# Reading substitutions in a minibinder against ThiS

The target is the thiamine biosynthesis protein ThiS from Thermoplasmata: MIEVNGKQVEWRKDETVDGLLKRMGYSFPIVIVRVNDRVVPYTEFSRFVVPDNSKIDVVRLVSGG

The starting design is a helical minibinder of 83 residues: MSELGRRREFRRLARLVFKAGFRFFLEDPNISLAEFVRRVARSGIRGSEATIRKIANAQYGVMRDIFADPRKKARARRVAEYI

The site centers on the target's strands and adjoining loops. Target I30, I32, V39, V59 and L61 form a hydrophobic surface, bordered by Y42 and the charged R34, D37, K55 and D57. The binder meets it with helices 1, 3 and 4.

All structures and binding outcomes here come from computation, and none has been measured. Each step modifies the running best, initially the starting design, and is compared with it. Substitutions are always in the binder, and below, residues are the binder's unless assigned to the target.

## Step 1

Q: What does F10Y + K72E do?

A: Predicted binding is about unchanged, so the starting design stays. In helix 1, F10 lies against target I32, R34, V39, D57 and V59, whereas Y10 meets target I30 in a different binding pose. In helix 4, E72 loses the lysine's contact with target F28. The similar outcome therefore does not show that tyrosine fits the original site.

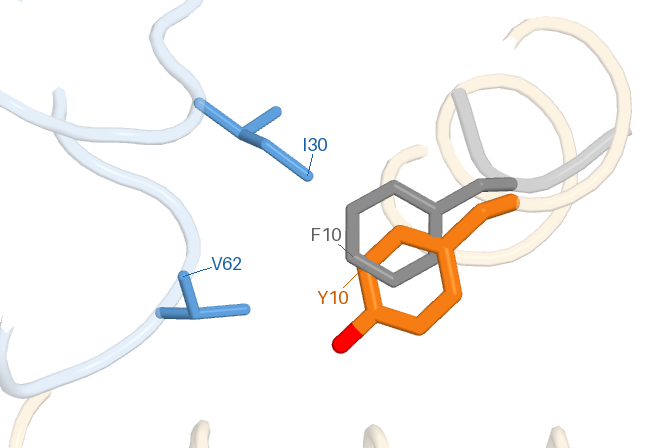
F10Y near target I30 and V62, with the old binder laid onto the new pose, the old side chain gray, the new one orange and target residues blue. Only one of the repeated predictions is pictured each time, with dashes for its possible hydrogen bonds; the discussion ignores those that don't recur across predictions.

## Step 2

Q: How does R15G fare?

A: It is predicted to impair binding. R15 only grazes target V59, R60 and L61, yet the variant cannot be placed reliably. Flexible glycine may weaken helix 1.

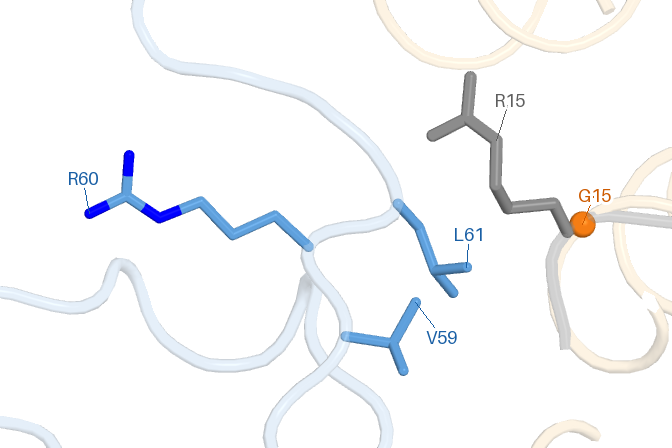
R15G beside target V59, R60 and L61.

## Step 3

Q: What follows from F10E?

A: The predicted effect is strongly negative, and no dependable pose emerges. Glutamate probably suffers from bringing a charge against hydrophobic target I32, V39 and V59, close to the target's acidic D57.

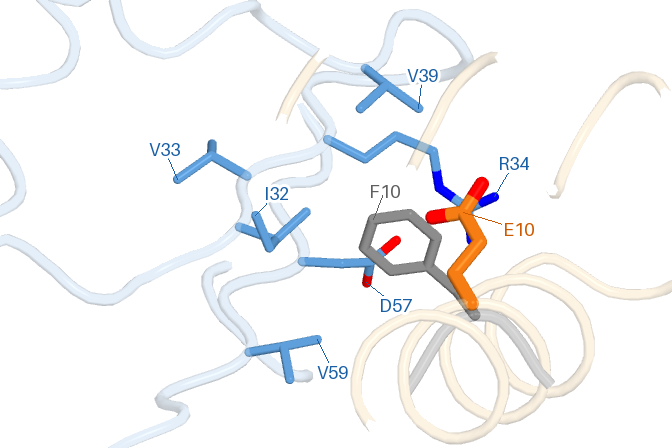
F10E laid onto the earlier pose, with target I32, V33, R34, V39, D57 and V59.

## Step 4

Q: What happens with K54E, in helix 3?

A: It is predicted to improve binding and becomes the running best. Both side chains rest on target V39, while K72 loses its contact with target F28. These contacts do not explain the gain, though a negative charge may suit nearby target R38.

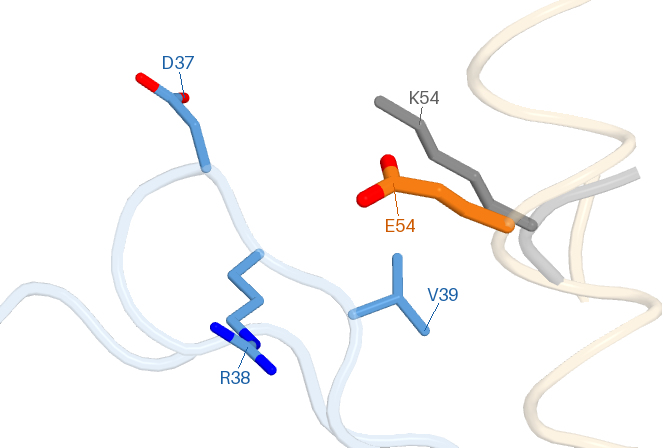
K54E beside target D37, R38 and V39.

## Step 5

Q: How does R7S + I66F compare?

A: The pair is expected to hurt. In helix 1, R7 forms a salt bridge with target E3 and lies against target N5 and D57; serine instead hydrogen-bonds to target K55 and D57. In helix 3, F66 keeps the contact with target I30, which binder V62 now also reaches. This step cannot separate the two effects.

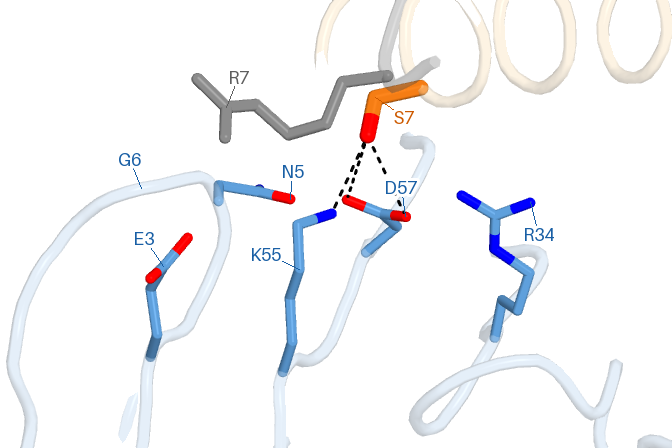
R7S among target E3, N5, K55 and D57.

## Step 6

Q: What is the effect of E54V?

A: It is predicted to destabilize the complex, leaving no trustworthy pose. Although E54 touches hydrophobic target V39, valine removes the charge and is less suited to a helix, and either could matter.

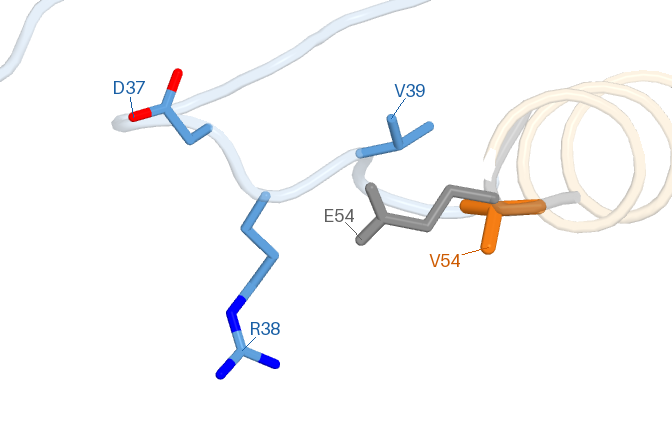
E54V beside target D37, R38 and V39.

## Step 7

Q: What does R11E + E54D do?

A: It is expected to help, and both substitutions enter the running best. Position 11 in helix 1 still touches target V59, and position 54 still touches target V39. I55 now reaches target V39 too, while V79 and Y82 meet target S63. R6 loses both its salt bridge to target D37 and its proximity to the like-charged target R34. The binder may sit more snugly, but neither substitution can take the credit from this step alone.

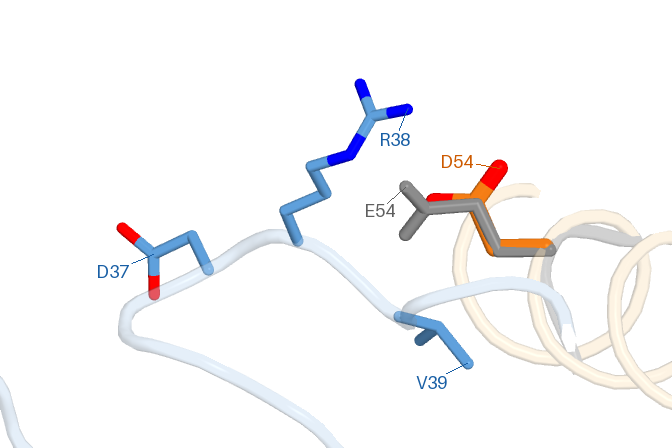
E54D beside target D37, R38 and V39.

## Step 8

Q: How does F10L fare?

A: The predicted effect is negative. Leucine retains target R34 and V59 but loses target I32, V39 and D57. I55 also leaves target V39, and A58 loses its backbone hydrogen bond with target Y42. Hydrophobicity alone seems insufficient without the ring's breadth.

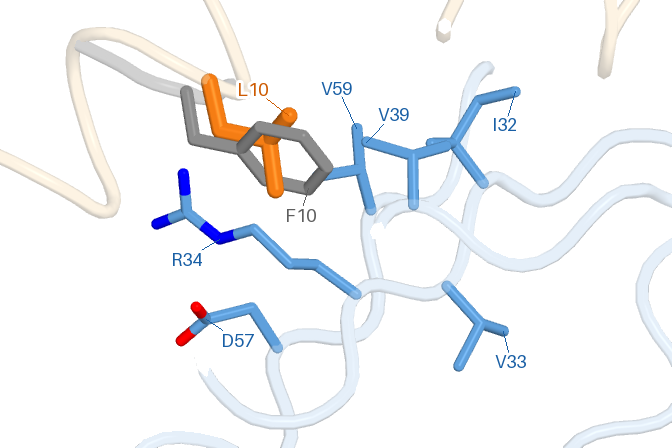
F10L among target I32, R34, V39, D57 and V59.

## Step 9

Q: What happens with R15P?

A: It is predicted to impair binding severely, with no reliable pose. R15 merely brushes target R60 and L61, but proline lacks the backbone NH needed for helical hydrogen bonding. As with glycine, disruption of helix 1 is the likely cause.

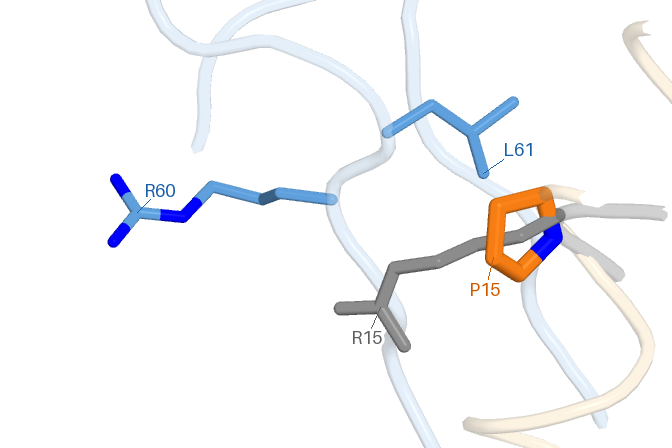
R15P beside target R60 and L61.

## Step 10

Q: What follows from E3D + A58M?

A: The pair is expected to hurt greatly, and its placement is uncertain. Beforehand, binder E3 in helix 1 forms a salt bridge with target K55, and A58 in helix 3 hydrogen-bonds to target Y42, backbone to backbone. Aspartate may fall short, or methionine may crowd that close approach.

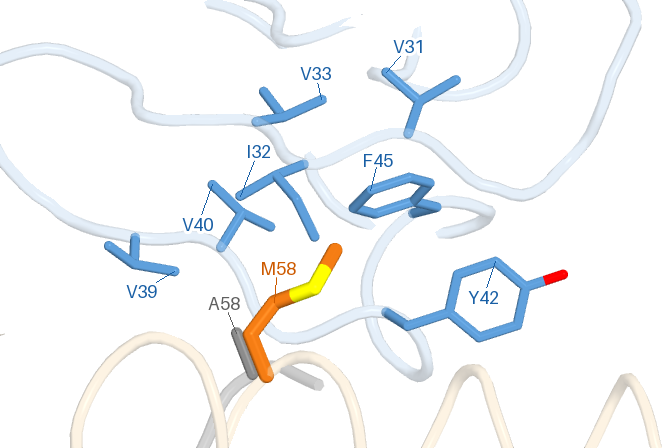
A58M among target I32, V39, V40 and Y42.

## Step 11

Q: How does R7M + I83K compare?

A: Its predicted effect is negative. M7 keeps target D57 but loses target N5, and has no charge to complement the aspartate. Terminal I83 grazes target V62, whereas K83 has no stable partner. V79 and Y82 lose target S63, and Y82 loses target G64, although R6 and R15 gain polar contacts. Either substitution could be responsible.

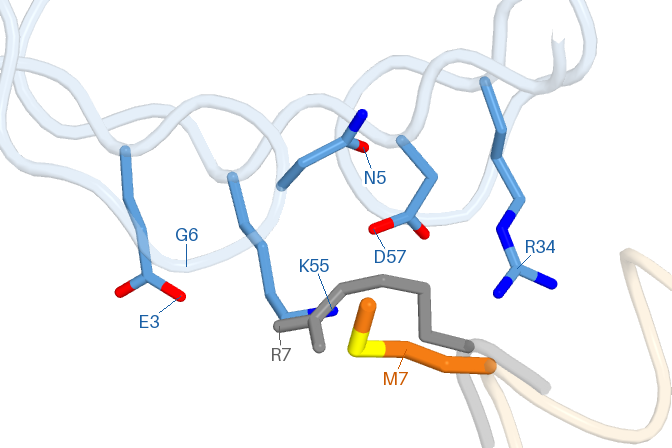
R7M among target E3, N5, K55 and D57.

## Step 12

Q: What does F18L do in helix 1?

A: It is predicted to destabilize the complex. Phenylalanine spans target I30 and L61, while leucine hardly reaches target I30. I55 loses target V39, and V79 loses target V62 and S63. The larger ring probably fills this patch and supports the surrounding packing.

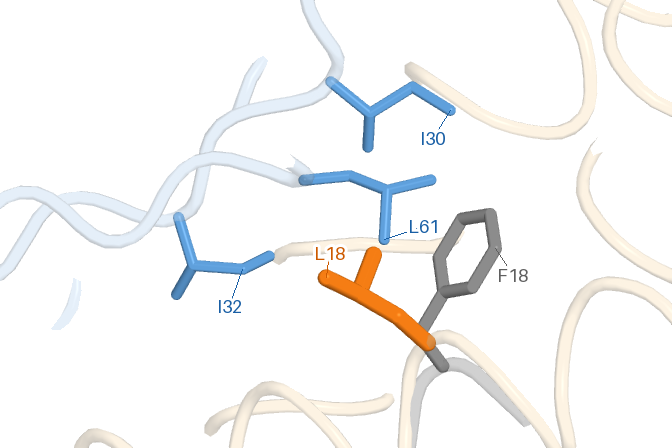
F18L beside target I30, I32 and L61.

## Step 13

Q: What about F10Y on its own?

A: Here it is predicted to impair binding sharply, and no convincing pose is found. The added hydroxyl may not fit where phenylalanine sits against target I32, V39 and V59, which would also account for the altered pose in step 1.

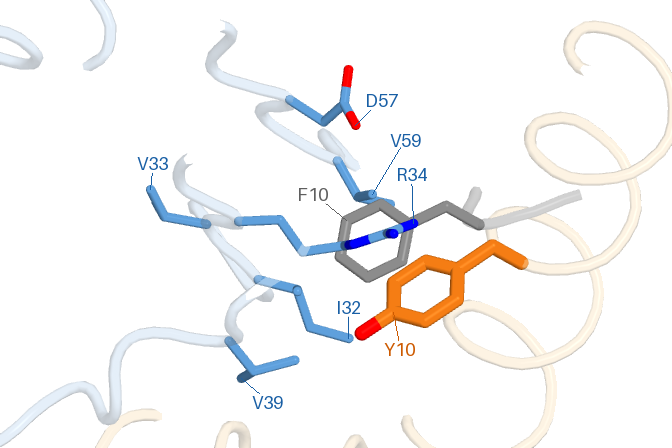
F10Y among target I32, R34, V39, D57 and V59.

## Step 14

Q: How does R7K + A58Y fare?

A: The predicted effect is strongly negative, with no settled pose. Lysine preserves the positive charge that faced target D57, while tyrosine adds bulk where the backbone meets target Y42. Together with step 10, this suggests crowding at position 58, though neither step isolates it.

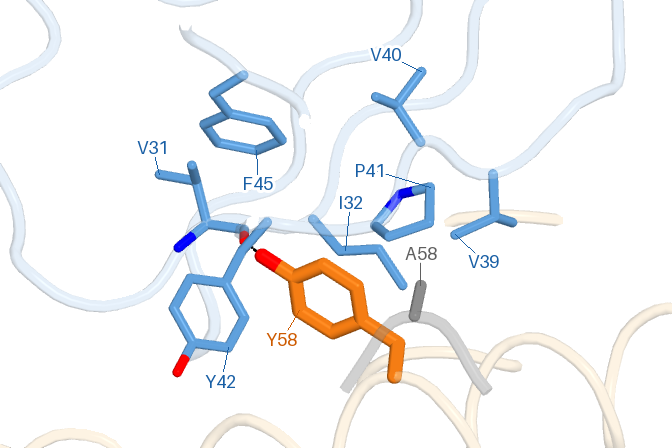
A58Y among target I32, V39, P41 and Y42.

## Step 15

Q: What happens with E11R, which restores the starting residue?

A: It is expected to hurt. Either side chain touches target V59, but with arginine, I55 loses target V39, V79 loses target S63, and A58 loses its hydrogen bond to target Y42. This isolates a benefit from E11, perhaps because it eases repulsion within the arginine-rich helix 1.

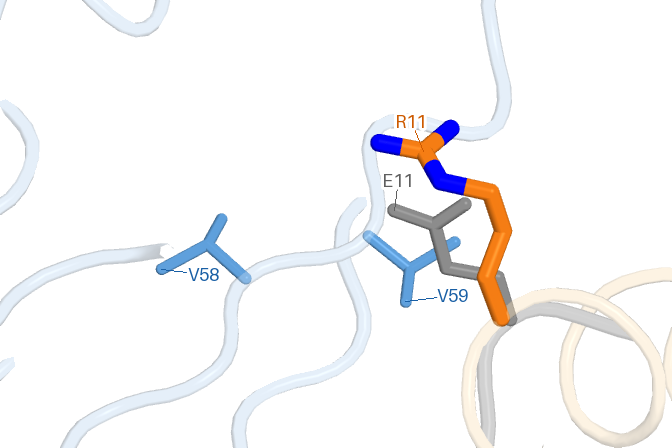
E11R beside target V58 and V59.

## Step 16

Q: What does R7S do alone?

A: It is predicted to impair binding. Serine hydrogen-bonds to target K55 and D57 but gives up arginine's packing against target N5 and D57. R15 gains contacts with target V59 and R60, while I55, A58 and V79 suffer the same losses as in step 15. New hydrogen bonds apparently do not make up for a long, positive side chain.

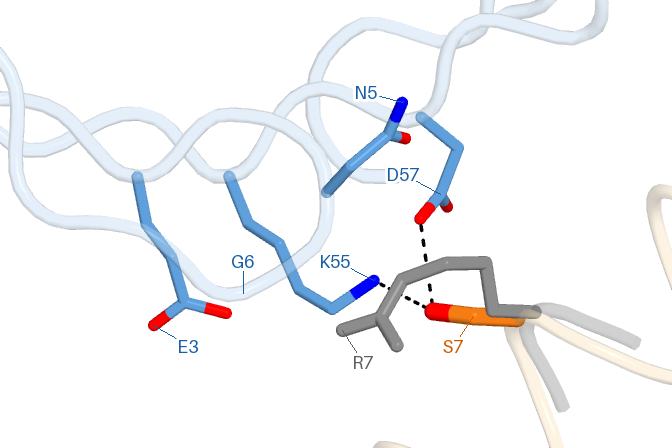
R7S among target E3, N5, G6, K55 and D57.

## Step 17

Q: What is the effect of V62M, in helix 3?

A: It is predicted to stabilize the complex greatly and becomes the running best. Valine touches only target Y42, while methionine also reaches target I30. R6 regains its salt bridge to target D37, along with its proximity to target R34. The longer, flexible side chain plausibly fills a hydrophobic gap.

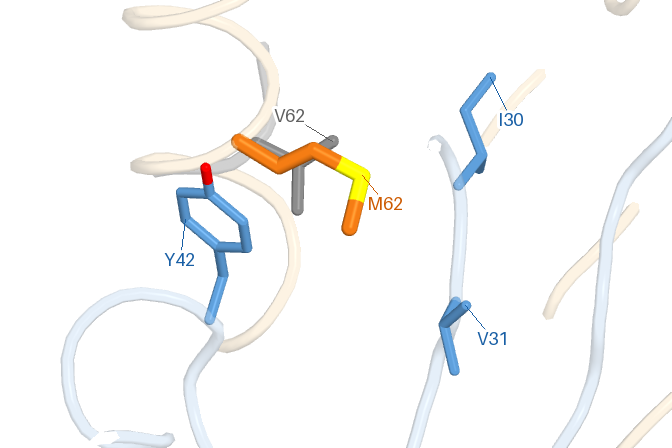
V62M beside target I30, V31 and Y42.

## What this target wants

The overall best carries R11E + K54D + V62M and is predicted to bind far better than the start: MSELGRRREFERLARLVFKAGFRFFLEDPNISLAEFVRRVARSGIRGSEATIRDIANAQYGMMRDIFADPRKKARARRVAEYI

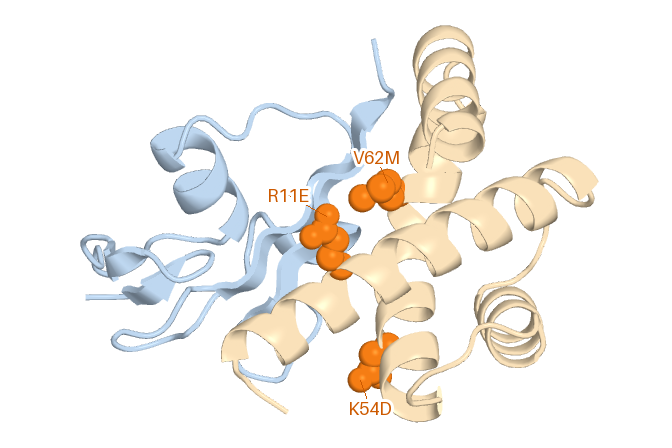
The final complex, with the target pale blue, the binder pale orange and side chains that differ from the start as orange spheres.

In helix 1, the predictions favor phenylalanine at 10, against target I32, V39 and V59, and at 18, against target I30 and L61. They also favor arginine at 7, near target D57, and glutamate over arginine at 11. In helix 3, they favor an acidic residue at 54, methionine at 62 to span target I30 and Y42, and probably a small residue at 58. Helix 4 completes the modelled interface, with V79 and Y82 along the target's C-terminal stretch.

The predictions argue against glycine or proline at 15, leucine in place of either interface phenylalanine, glutamate or tyrosine at 10, serine at 7 and, less certainly, bulk at 58.